A binder for this site on an archaeal CYTH domain-containing protein faced a mixed chemical problem. The surface, built from β-strands and loops, placed hydrophobic side chains among lysines and glutamates, so nonpolar groups had to be covered without stranding nearby charges. The starting binder was a 113-residue nanobody. All structures and binding outcomes described here came from computation, not measurement.

Target sequence: MTEKKTLVELKAKIDDIDEVREKILKLNAKFVGKFRQIDTYFDVPKGRLKLREVEGNPSAQLIYYERENVAVPKKSEVFILEISKPEEFKEKTEKILEIKSVVEKIREIYFYKGTKIHLDSVKKLGFFIEFEKETSLSEIEETKKFLKKLMEKLEIKPQNLMKSSYGELILNANG

Starting nanobody: DVQLQASGGGSVQAGGSLRLSCVASQNIDSFEFMGWYRQVPGSQRERVALIYDSLYLYAGSVEGRFTISRDNAKNSIYLQMNNLKPEDSAVYYCRAADDDDYWGQGTQVTVSS

Residues were numbered sequentially along each chain, not by an antibody scheme. Each mutant was made from, and compared with, the best design so far, called the reference. All substitutions were in the binder.

## Mutant 1: Leu57Ile

Introducing Leu57Ile was predicted to raise binding. In CDR2, the leucine had packed against target Phe35, Val54 and Asn57; isoleucine kept Phe35 and exchanged the other two for Gly56. Its β-branched shape may have suited this hydrophobic edge better. The mutant became the reference.

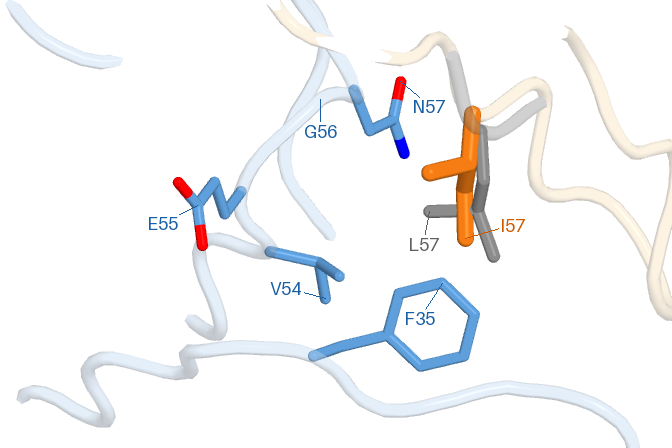
Leu57Ile beside target Phe35, Val54, Gly56 and Asn57, with the old side chain gray, the new one orange and target residues blue. Only one of the repeated predictions is pictured each time, with dashes for its possible hydrogen bonds; the text counts only contacts that most of the models share.

## Mutant 2: Leu50Trp/Asp98Ala

Leu50Trp/Asp98Ala made the nanobody bind far worse in the model. Leu50 in CDR2 had rested on target Phe35, while Asp98 in CDR3 only grazed target Lys30 and Phe111. No reliable complex emerged. Crowding by the large indole was plausible, but the two substitutions could not be separated.

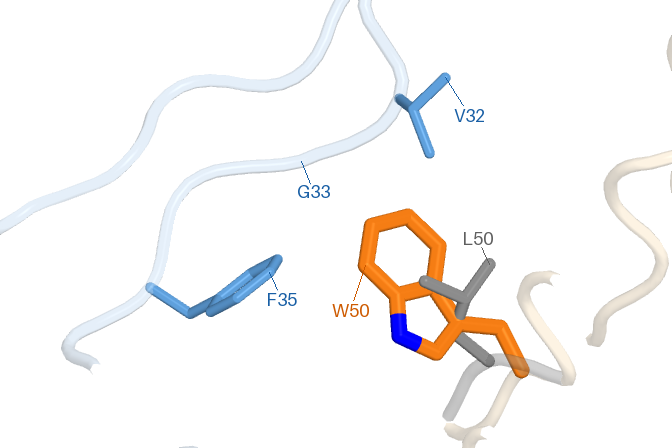
Leu50Trp near target Val32, Gly33 and Phe35.

## Mutant 3: Tyr52Asp

Relative to the reference, Tyr52Asp was expected to bind far more weakly. The CDR2 tyrosine had lain against target Val32, Ile109 and Lys116, and with aspartate the binder found no dependable orientation. A short carboxylate, although opposite in charge to lysine, presumably could not replace a ring covering nonpolar surface.

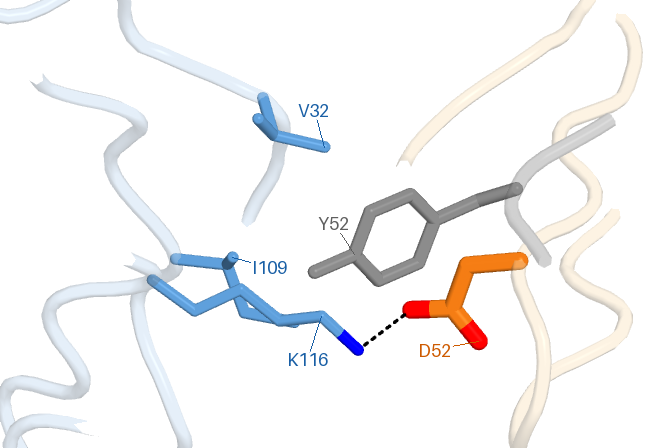
Tyr52Asp near target Val32, Ile109 and Lys116.

## Mutant 4: Ile57Val

With Ile57Val, predicted affinity went down. Valine touched the same target residues as isoleucine, Phe35 and Gly56, but with one carbon fewer it probably filled the space less completely. Ile57 was retained.

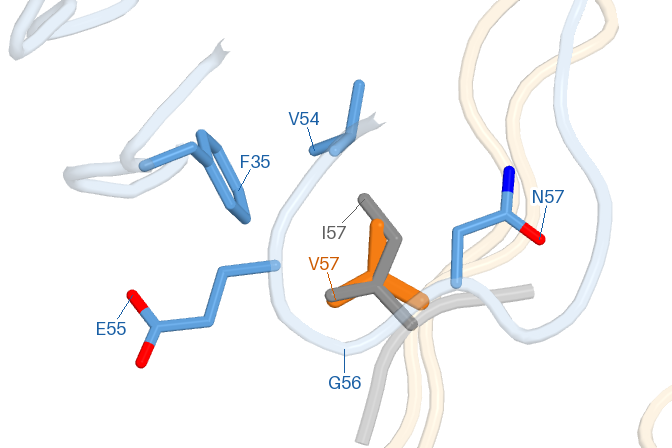
Ile57Val beside target Phe35, Val54, Gly56 and Asn57.

## Mutant 5: Phe33Tyr/Leu55Arg

Phe33Tyr/Leu55Arg fell far short of the reference in computed binding. In CDR1, Tyr33 kept the phenylalanine's contact with target Val32 and added Phe111. In CDR2, Arg55 packed on target Gln61 as leucine had and hydrogen-bonded to it, but also approached the positively charged target Arg52. Repulsion in this arrangement, or a poorly accommodated tyrosine hydroxyl, might have outweighed the added contacts.

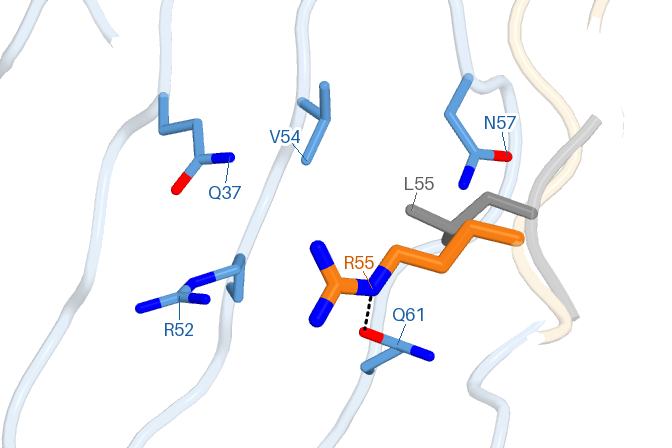
Leu55Arg near target Gln37, Arg52, Val54, Asn57 and Gln61.

## Mutant 6: Leu50Phe

Introducing Leu50Phe was predicted to lower binding sharply. Where leucine had packed against target Phe35, phenylalanine gave no trustworthy docked structure. Together with the earlier tryptophan mutant, this suggested too little room for an aromatic ring, however hydrophobic its neighbor.

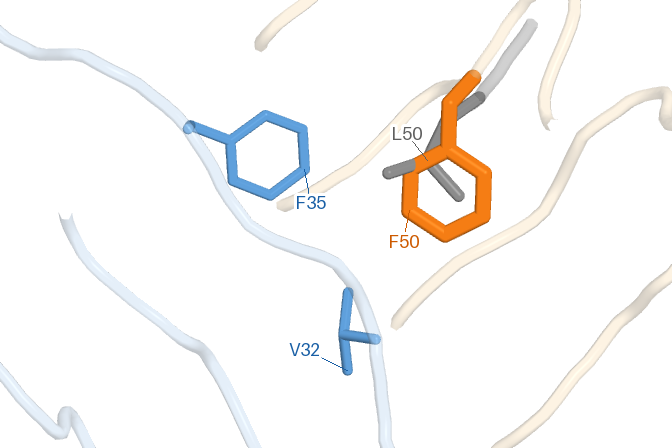
Leu50Phe near target Val32 and Phe35.

## Mutant 7: Asp101Gly

Asp101Gly made the nanobody a much poorer binder in the model. The CDR3 aspartate had packed against target Lys30, which glycine scarcely reached, and elsewhere binder Asp53 came close to the like charge of target Glu3. Removing an acid beside a lysine and loosening the loop could both have contributed.

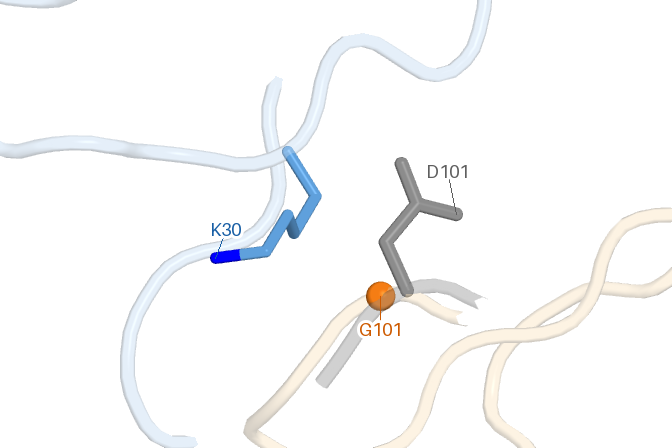
Asp101Gly beside target Lys30.

## Mutant 8: Arg95Lys

Compared with the reference, Arg95Lys was expected to bind far less well. The CDR3 arginine had hydrogen-bonded to the backbone of target Phe31, and with lysine the complex could not be placed with confidence. Because charge was conserved, the guanidinium group's reach and hydrogen-bonding geometry seemed to be what mattered.

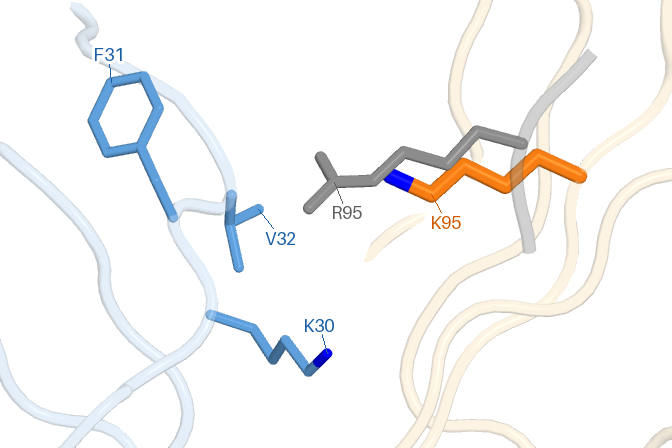
Arg95Lys near target Lys30, Phe31 and Val32.

## Mutant 9: Tyr52Asp/Arg95Lys

Predicted affinity dropped steeply with Tyr52Asp/Arg95Lys. The pair removed both the ring lying on target Val32, Ile109 and Lys116 and the arginine bonded to target Phe31. As with each substitution alone, no credible binding mode appeared, so neither compensated for the other.

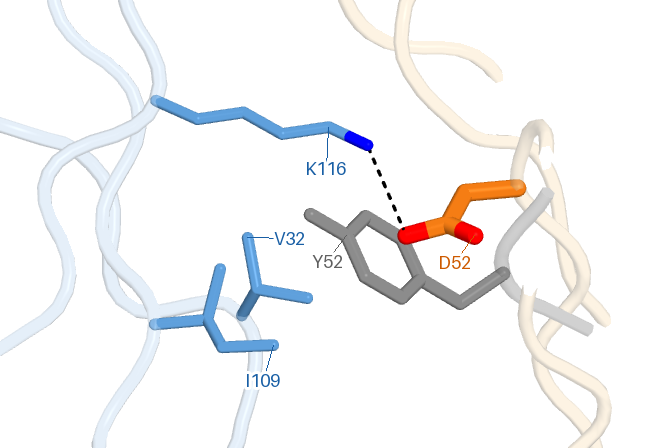
Tyr52Asp in the double mutant, near target Val32, Ile109 and Lys116.

## Mutant 10: Asp99Thr

Asp99Thr underperformed the reference in computed binding. The CDR3 aspartate had brushed target Lys30, Phe111, Lys113 and Gly114, whereas threonine brushed only the first two. Such light contacts explained little, but a negative charge near two lysines may have helped at a distance.

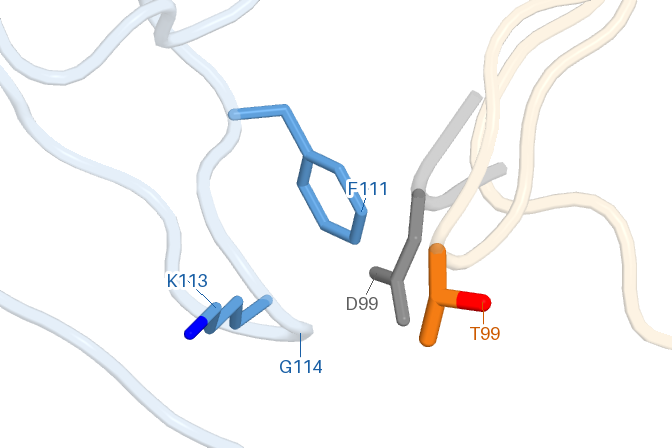
Asp99Thr near target Phe111, Lys113 and Gly114.

## Mutant 11: Tyr58Thr/Asp99Met

Introducing Tyr58Thr/Asp99Met was predicted to weaken binding greatly, and no convincing complex formed. Tyr58 in CDR2 had shared a main-chain hydrogen bond with target Gly56. Threonine could in principle make the same bond, so any effect there was probably indirect. Methionine also removed the acid near target Lys30 and Lys113, leaving the cause unresolved.

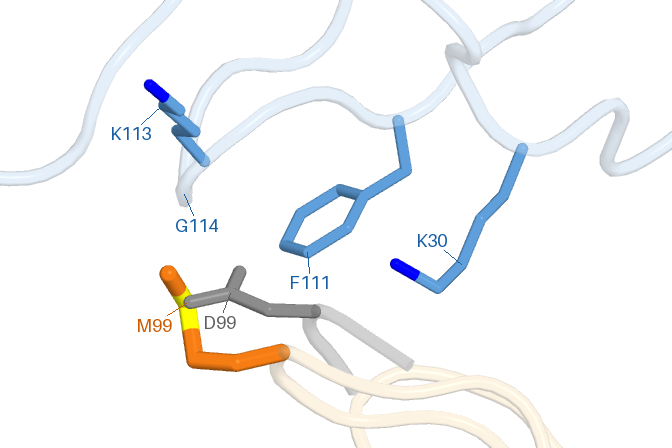
Asp99Met near target Lys30, Phe111, Lys113 and Gly114.

## Mutant 12: Leu55Arg/Ile57Tyr

Leu55Arg/Ile57Tyr made the nanobody bind far better in the model, and this mutant became the reference. Arg55 kept the packing on target Gln61 while adding a salt bridge to Glu82 and a hydrogen bond to the Ser59 backbone. Tyr57 spanned target Phe35, Val54, Gly56 and Asn57, uniting the partners of the earlier leucine and isoleucine. Between them, binder Tyr56 gained a backbone hydrogen bond with target Asn57.

In mutant 5, the same arginine had lain near a positive charge; here it found a negative one. Its value therefore appeared to depend on context, and neither substitution could be credited alone.

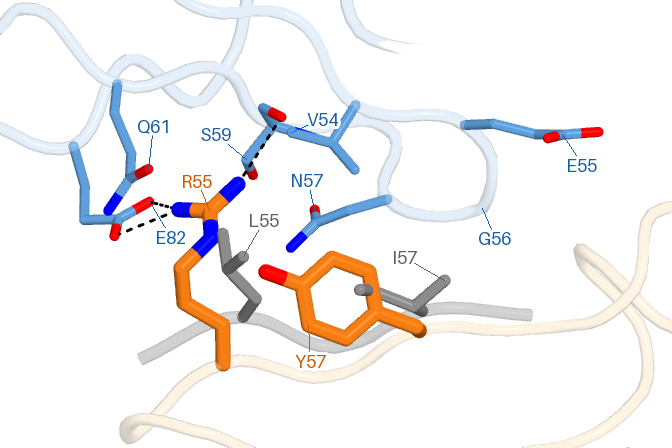
Leu55Arg/Ile57Tyr among target Val54, Gly56, Asn57, Ser59, Gln61 and Glu82.

## Mutant 13: Glu32Ile/Asp99Asn

Relative to the new reference, Glu32Ile/Asp99Asn was expected to bind worse. Ile32 in CDR1 packed on target Phe111 just as glutamate had. Asp99 had by now formed a hydrogen bond to the target Lys113 backbone, but asparagine lacked it and only skimmed Lys30, which also lost its packing with binder Asp101. Removing two acids beside a lysine-rich surface was a likely cost.

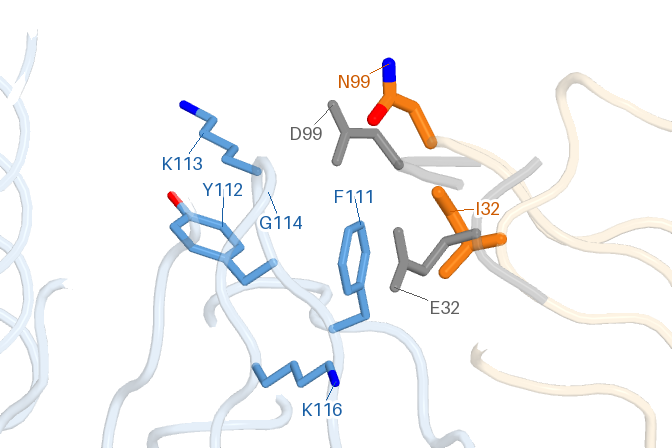
Glu32Ile/Asp99Asn near target Phe111, Lys113, Gly114 and Lys116.

## Mutant 14: Glu32Ile/Met34Leu

Predicted affinity declined with Glu32Ile/Met34Leu. Position 32 still lay against target Phe111, and position 34 in CDR1 made no lasting target contact with either side chain. The contacts thus offered no explanation; the lost charge or altered packing within the nanobody might have been responsible.

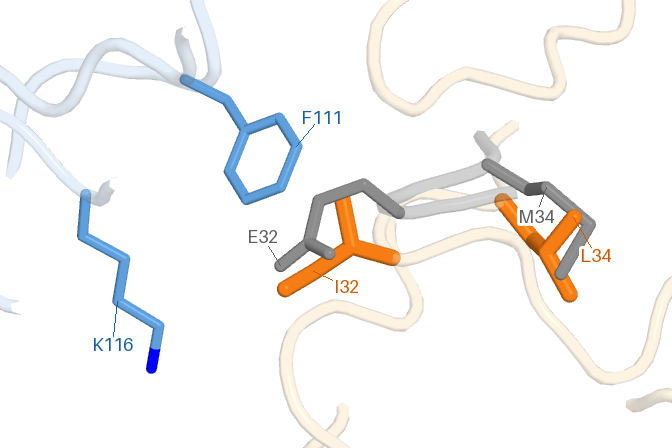
Glu32Ile/Met34Leu with target Phe111 and Lys116.

## Mutant 15: Phe33Leu

Phe33Leu trailed the reference in computed binding. In the reference, the CDR1 phenylalanine covered both Lys30 and Val32 of the target, but leucine reached only Val32. The broader ring was probably needed to meet the lysine's aliphatic stem.

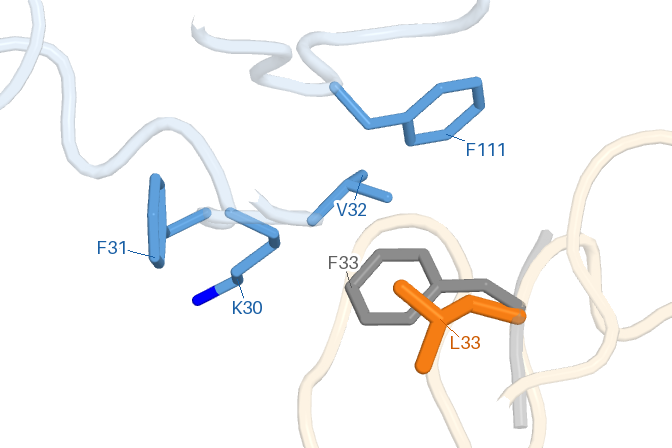
Phe33Leu near target Lys30, Phe31, Val32 and Phe111.

## Mutant 16: Tyr52Pro/Tyr57Arg

Introducing Tyr52Pro/Tyr57Arg was predicted to reduce binding severely. The tyrosines had covered the target patches around Val32 and Phe35, respectively; neither replacement held a stable contact, and the nanobody shifted. Binder Arg55 lost target Ser59 and Glu82 and approached the like charges of Lys5 and Lys116, while binder Phe33 left target Lys30. A new hydrogen bond from binder Tyr37 to the target Val32 backbone evidently could not compensate.

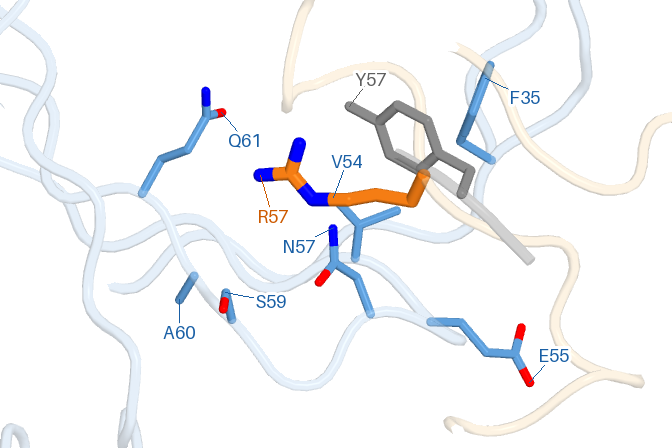
Tyr57Arg near target Phe35, Val54, Asn57, Ser59 and Gln61.

## The final design and its site

The best design was mutant 12, which differed from the start by Leu55Arg/Leu57Tyr. It had a confidently modelled interface and was predicted to bind far better than the starting nanobody.

Final sequence: DVQLQASGGGSVQAGGSLRLSCVASQNIDSFEFMGWYRQVPGSQRERVALIYDSRYYYAGSVEGRFTISRDNAKNSIYLQMNNLKPEDSAVYYCRAADDDDYWGQGTQVTVSS

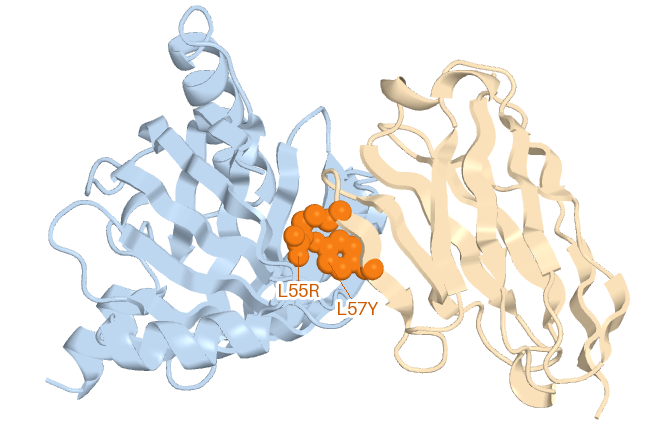
The final complex, with the target pale blue, the binder pale orange and side chains that differ from the start as orange spheres.

The predictions favored aromatic cover for the target's nonpolar patches: binder Tyr52 over Val32, Ile109 and Lys116, and binder Phe33 over Lys30 and Val32. Binder Tyr57, across the Phe35 and Val54 edge, was favored together with Arg55 reaching target Glu82. Position 50 did best with its compact leucine.

Polar groups secured the perimeter. Binder Arg95 bonded to the target Phe31 backbone, and binder Tyr56 and Tyr58 made backbone hydrogen bonds with the target loop at Asn57 and Gly56. The models favored keeping binder Asp99 and Asp101 near target Lys113 and Lys30. Binder Asp53 formed salt bridges with target Lys5 and Lys116, although it was never varied.

The changes to avoid, on these predictions, were aromatic bulk at binder position 50, smaller side chains at 33 or 52, valine at 57, lysine at 95, and loss of the acids at 99 and 101. Tyr33, Ile32, Arg57 and Thr58 appeared only in disfavored combinations and warranted more tentative caution.